# Fitting a nanobody to an NYN domain surface

A surface that mixes nonpolar side chains, charges and exposed backbone poses a chemical problem: a binder must cover the greasy parts without stranding polar groups away from water. The site considered here, on an NYN domain-containing protein from Rhodobacterales, presented such a mixture.

Target sequence: MRRSKAPENWAVVDGSNILHWREGIPDIATVREVVDALTASGLTPGVVFDANVGYKISDRYMNYKALASLLGLPVDRVMVAPKGTPADPLILQVARDLGATIVTNDRFRDWVDDYPNVLQAKELVQGGYRNGTLWLAL

Starting nanobody sequence: DVQLVESGGGLVQPGGSLRLSCVASGFTLVFFKSGWVRQAPGKGLEWVSEITVGSPTKYADSVKGRFAISRDNAKNTLYLQMNRLKPEDTAVYYCARGENQSKDFDYAGQGTQVTVSS

Co-folded model of the target and the binder:
Amino acid sequence: MRRSKAPENWAVVDGSNILHWREGIPDIATVREVVDALTASGLTPGVVFDANVGYKISDRYMNYKALASLLGLPVDRVMVAPKGTPADPLILQVARDLGATIVTNDRFRDWVDDYPNVLQAKELVQGGYRNGTLWLAL
Amino acid sequence: DVQLVESGGGLVQPGGSLRLSCVASGFTLVFFKSGWVRQAPGKGLEWVSEITVGSPTKYADSVKGRFAISRDNAKNTLYLQMNRLKPEDTAVYYCARGENQSKDFDYAGQGTQVTVSS
Repeated sequence: MRRSKAPENWAVVDGSNILHWREGIPDIATVREVVDALTASGLTPGVVFDANVGYKISDRYMNYKALASLLGLPVDRVMVAPKGTPADPLILQVARDLGATIVTNDRFRDWVDDYPNVLQAKELVQGGYRNGTLWLAL
Repeated sequence: DVQLVESGGGLVQPGGSLRLSCVASGFTLVFFKSGWVRQAPGKGLEWVSEITVGSPTKYADSVKGRFAISRDNAKNTLYLQMNRLKPEDTAVYYCARGENQSKDFDYAGQGTQVTVSS
């Protein structure tokens, strides 16, 4: 039986931050565009959301399976933080463990003392929209 | 294909230590809950320990203070350090995974035998 290799070149996507990149309006399609752009550039996206994402894009809680379906990702690439738990430390822990770049406009200032090596060694990839077109600082 | 391959079992005297390893392939461990279950001779499966990103490690009461679960997500490998082993720890130990927010495991390996006897 041929053994498949674990994915490499991970990018950890701050899904709840990116949700608002298009004019501050929460939109899952924005996260999907970022995921697709990262995949096209040869990275392997994994997405972390806070627990509020489902309420912001629909009027109900959404679990990781539903979000993975909306993003066109396998379910093992999407994580939702437990209710009442901030997503930032999960993003930072996953990025540290995978040696991943982090895609976000958040500076993680509240977490610098807790994750100094991750934030010093990791490139944060910023992005946004310019004249309706997604840009990522890859 | 999803695989979990355990190793590190064996025969050990009471009071001894063993370290079990479990190499995962076909999926990325950090995105899953993972842990250990065991089956003693003639008994059902017993949950032993689990680890999930962002939460404290958890242990069955029978092993608290003696066993330590850890994982190296860069190597896609789960560990169980077992100290101060007792004859009642004799079992086949299975590495297991579950979806991150599920209460249950959905995959387990073939197991590794741990025998504690003098």

All structures and effects on binding were computed predictions, not measurements. Numbering is sequential along each chain, without an antibody scheme, and residues belong to the binder unless labelled as the target's. The parent is the best design at each stage.

Initially, V30, F31 and V53 covered a patch that included target W10, M79, V94 and L98, while E99 formed a salt bridge with target K65.

## 1. V53I, G54V and Q101D

For predicted binding, V53I, G54V and Q101D together were inconsequential. The longer I53 added target L90 and V94 to its contacts. V54 traded a backbone hydrogen bond to target Q93 for packing against target P82 and L90, and D101 gave up hydrogen bonds to target Y61 and V80. Gains and losses may have cancelled, and the parent was kept.

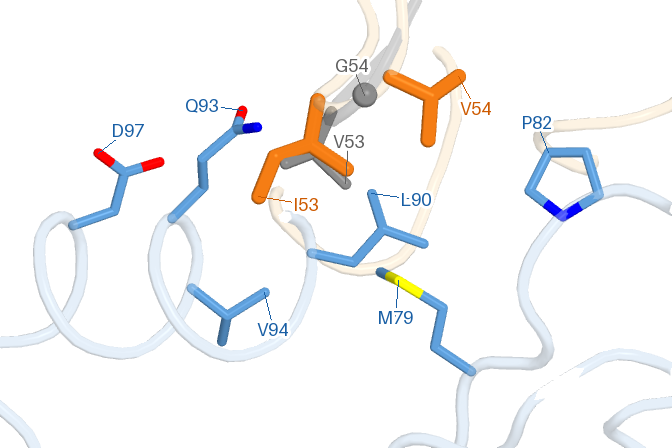
V53I and G54V near target M79, L90 and Q93, with old side chains gray, new ones orange and target residues blue. Each close-up shows one of several predicted models, with close polar atoms joined by dashes; a bond that most other predictions lack is treated as absent in the text.

## 2. F32V and N100D

With F32V and N100D, predicted binding worsened. The small valine lost phenylalanine's contact with target D76, while D100 only grazed target V80. The nanobody shifted, separating V53 from target M79 and breaking hydrogen bonds to target D97 and Y61. Neither mutation was retained.

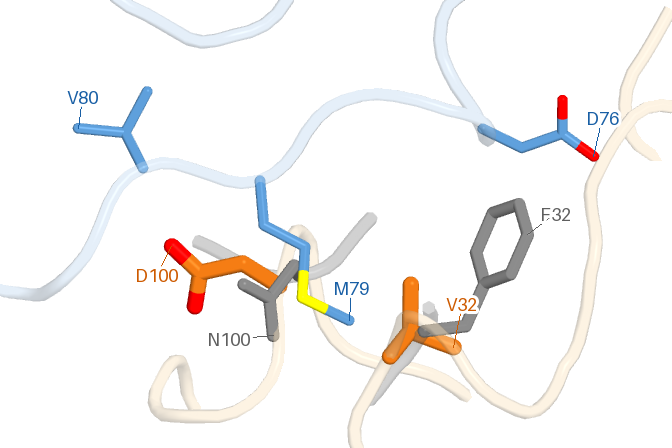
F32V and N100D near target D76, M79 and V80.

## 3. V53I and N100Q

The model suggested that V53I with N100Q greatly enhanced recognition. N100 had merely brushed the target. Glutamine, one methylene longer, hydrogen-bonded to the backbone of target V78 and V80 and lay against target Y64 and M79. Its reach probably let the amide satisfy this strand's exposed polar groups. I53 added nonpolar contact with target V94, so either mutation could have contributed. This variant became the parent.

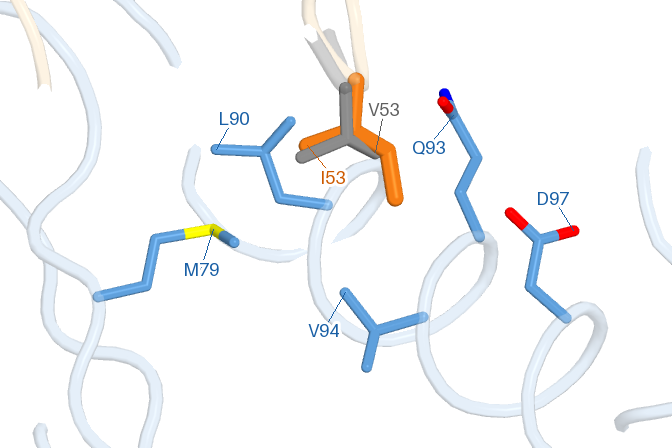
V53I beside target M79, Q93 and V94.

## 4. F31Q and I53F

The F31Q and I53F variant sharply reduced predicted binding and was discarded. In the parent, F31 and I53 both met target M79 and V94. The variant could not be placed reliably, so its contacts were unknown. A polar amide may have suited this patch poorly, or the ring at 53 may have crowded it.

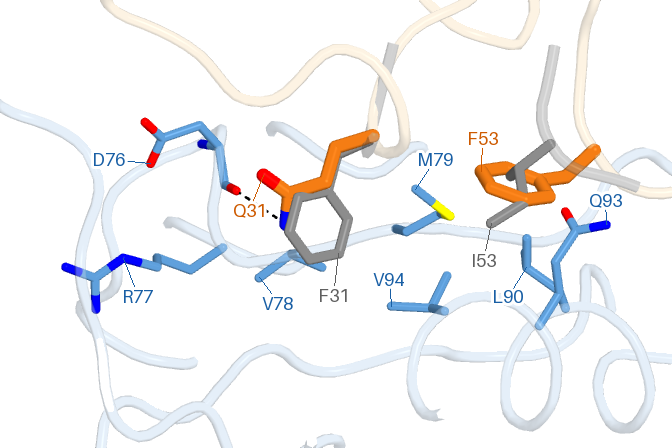
F31Q and I53F near target R77, M79 and V94.

## 5. G26R, F31Q and G54Y

For G26R, F31Q and G54Y, computed binding was far down, and the parent stood. No dependable pose emerged. Besides removing the F31 ring, the mutations put bulky side chains where glycines had skimmed target D76 and bonded to target Q93, leaving several possible causes.

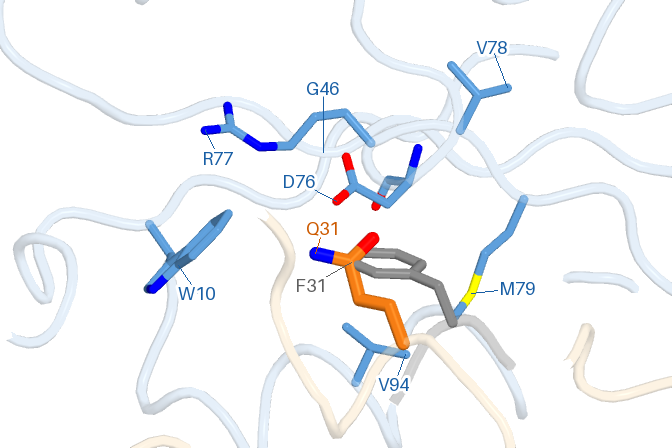
F31Q among target W10, R77, M79 and V94.

## 6. G26E, V30A and F31I

After G26E, V30A and F31I, modelled engagement fell far below the parent's. E26 found no lasting partner. A30 lost target V94 and scarcely reached target L98, while I31 kept only target W10 and M79. The smaller side chains probably underfilled the nonpolar patch, and the variant was dropped.

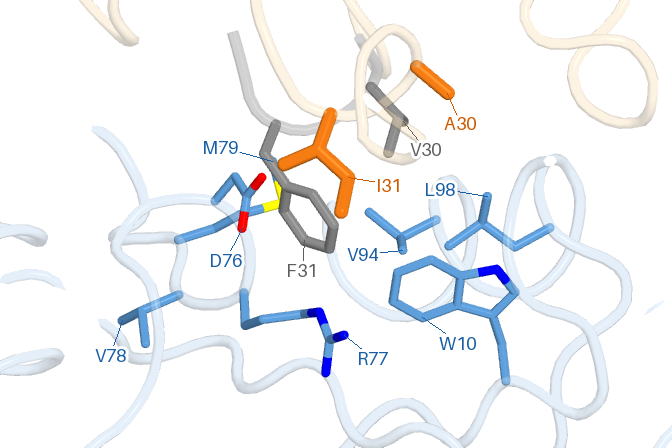
V30A and F31I near target W10, M79, V94 and L98.

## 7. F27K, F31L and Q101R

For predicted binding, F27K, F31L and Q101R were very harmful and were not kept. F27 had rested on target D76, and Q101 had bonded to the backbone of target V80. Leucine preserved nonpolar character at 31, but without a trustworthy pose, contacts could not explain the loss.

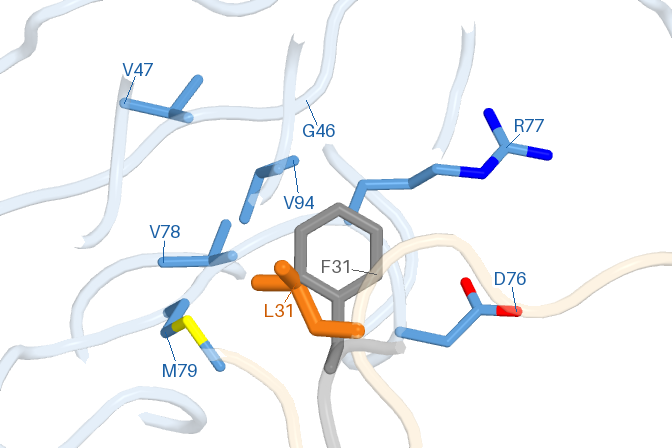
F31L near target G46, R77, M79 and V94.

## 8. V30Y, F31R and F32L

With V30Y, F31R and F32L, expected binding worsened greatly, leaving the parent in place. The original residues had spanned the site from target Y64 to target L98. No reliable placement was found; extra bulk at 30 and a charge at 31 plausibly conflicted with the hydrophobic surface.

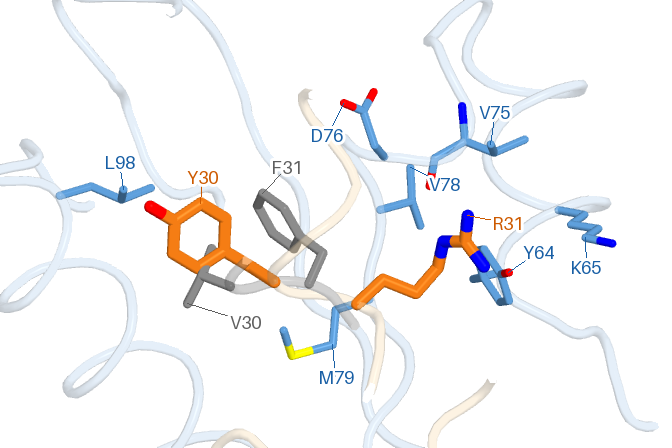
V30Y and F31R laid onto the earlier design's pose, near target Y64, D76, M79 and L98.

## 9. T28A, L29I and Q101D

The model suggested that T28A, L29I and Q101D enhanced recognition, and all were carried forward. A28 lost threonine's side-chain hydrogen bond to target D76 but kept the backbone bond and its contact with target W10. Position 29 stayed off the interface, and D101 let go of target V80 and P82. Meanwhile, F31 moved from target W10 and D76 toward target V48 and V78. This reseating may explain a gain that the mutated residues' own contacts did not.

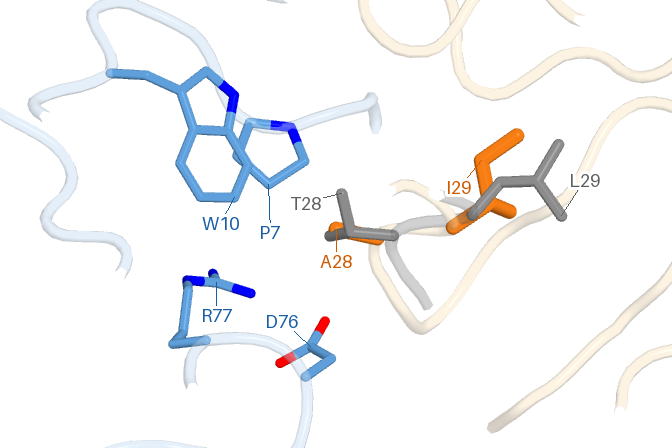
T28A and L29I near target P7, W10, D76 and R77.

## 10. F31W, I53R and E99Y

The F31W, I53R and E99Y variant greatly reduced predicted binding and was set aside. Tryptophan spread onto target W10 and L98, and R53 formed a salt bridge with target D97. However, R53 abandoned target M79 and V94, and Y99 exchanged the salt bridge to target K65 for contact with target V75. The new interactions apparently could not repay those displaced.

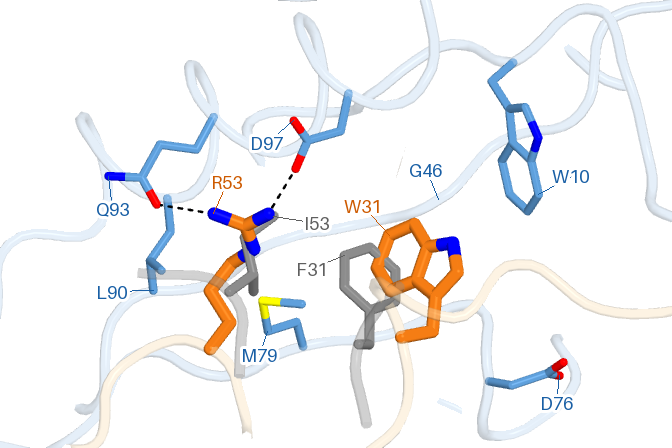
F31W and I53R near target W10, M79, Q93 and D97.

## 11. K33N, G54L and K103S

For K33N, G54L and K103S, computed binding was steeply down, so the parent remained. Positions 33 and 103 had no stable target contact before or after. L54 reached target P82 and L90 but lost the backbone bond to target Q93, and F31 left target V48 and V94. Bulk at 54 may have levered the ring out of place.

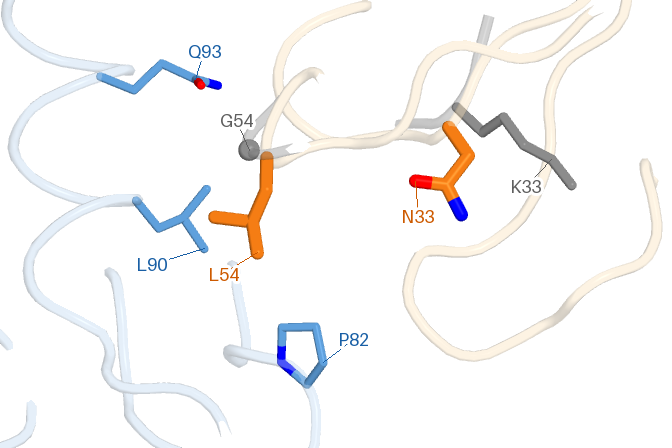
G54L and K33N, shown with target P82, L90 and Q93.

## 12. G54V, P56I and K58A

After G54V, P56I and K58A, modelled engagement was reduced, and none was kept. Only position 54 touched the target, again trading its bond to target Q93 for packing on target P82 and L90. F31 again left target V48 and V94, suggesting a similar displacement.

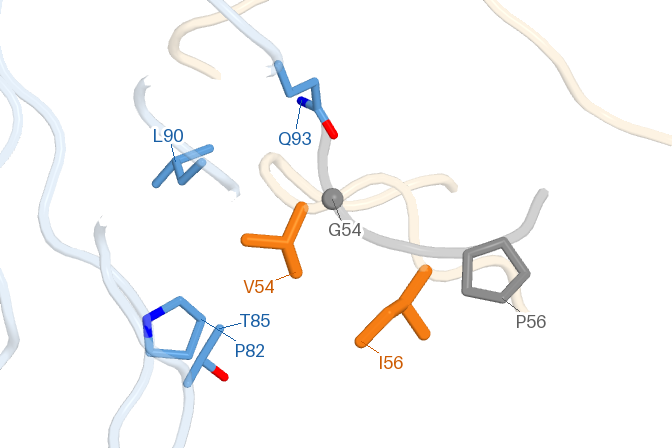
G54V and P56I, shown with target P82, T85, L90 and Q93.

## 13. E99D and Q100F

For predicted binding, E99D with Q100F was very harmful and was rejected. D99 preserved the salt bridge to target K65 and added a hydrogen bond to target Y64. F100 lay against target M79 and P82, but its ring could not hydrogen-bond to the backbone of target V78 and V80. Losing those bonds seemed the likelier cause.

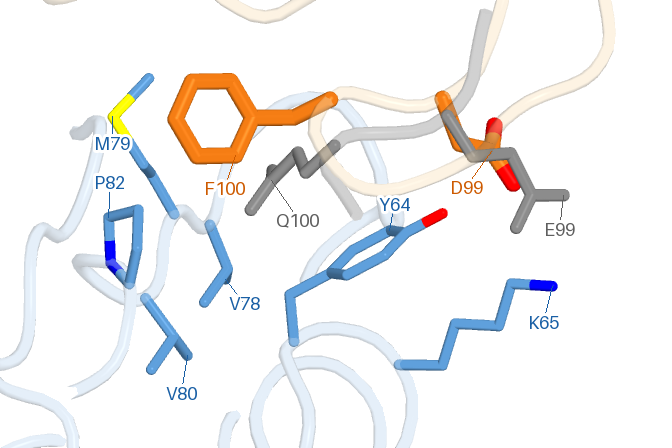
E99D and Q100F near target Y64, K65, V78 and V80.

## 14. G26D, V30Y and I53R

With G26D, V30Y and I53R, expected binding worsened sharply, and the parent was retained. G26 had made no steady contact, whereas V30 and I53 had flanked target V94. Larger, more polar replacements may have fitted that helix poorly, although the pose was too uncertain to tell.

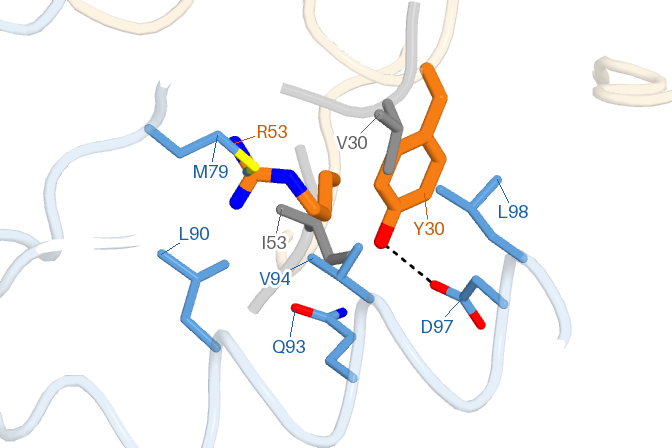
V30Y and I53R near target M79, V94, D97 and L98.

## 15. F32M, S102G and K103S

The model suggested that F32M, S102G and K103S enhanced recognition, making this variant the parent. Flexible methionine kept phenylalanine's contacts with target Y64 and D76, while positions 102 and 103 stayed off the interface. E99 regained packing against target Y64, although G54 lost its bond to target Q93. These small changes did not clearly explain the gain.

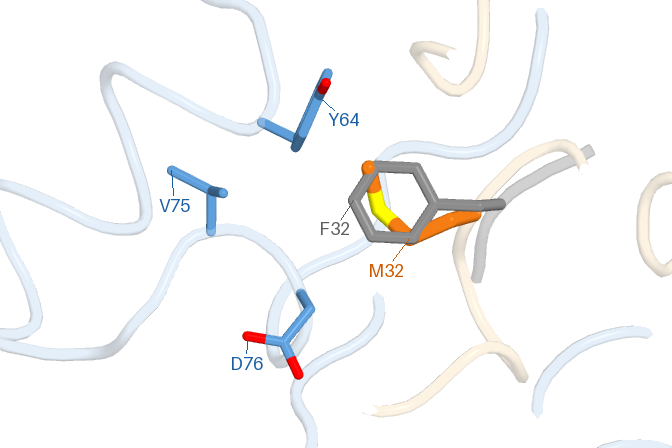
F32M beside target Y64, V75 and D76.

## 16. V30I and G54V

The V30I and G54V variant greatly reduced predicted binding and was not adopted. I30 added contact with target D97, and V54 pressed against target P82 and L90. However, A28 lost target P7 and its bond to target D76, and F31 lost target V48. Local bulk seemed to disturb the fit elsewhere.

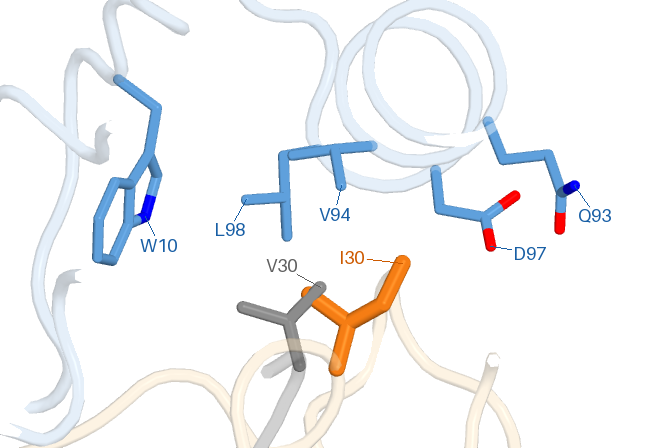
V30I near target V94, D97 and L98.

## What the predictions favored

Variant 15 was the best overall, with a confidently modelled interface and far better predicted binding than the start. It carried T28A, L29I, F32M, V53I, N100Q, Q101D, S102G and K103S.

Final sequence: DVQLVESGGGLVQPGGSLRLSCVASGFAIVFMKSGWVRQAPGKGLEWVSEITIGSPTKYADSVKGRFAISRDNAKNTLYLQMNRLKPEDTAVYYCARGEQDGSDFDYAGQGTQVTVSS

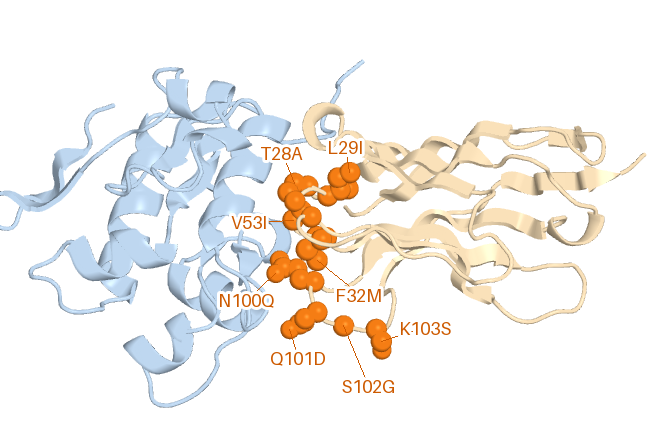
The final complex, with the target pale blue, the binder pale orange and side chains differing from the start as orange spheres.

Because mutations came in groups, individual preferences remained inferences. The predictions favored a nonpolar core over target M79, V94 and L98: phenylalanine at 31, with compact aliphatic residues at 30 and 53. Around it, they favored glutamine at 100 for the backbone of target V78 and V80, an acid at 99 for target K65, a small residue at 28 near target W10, and methionine at 32 against target Y64 and D76.

They disfavored every variant that replaced F31, put an aromatic or charged residue at 30 or 53, or placed a ring at 100. Glycine was the safest choice at 54, where larger side chains could add contacts, yet their variants at best matched the parent.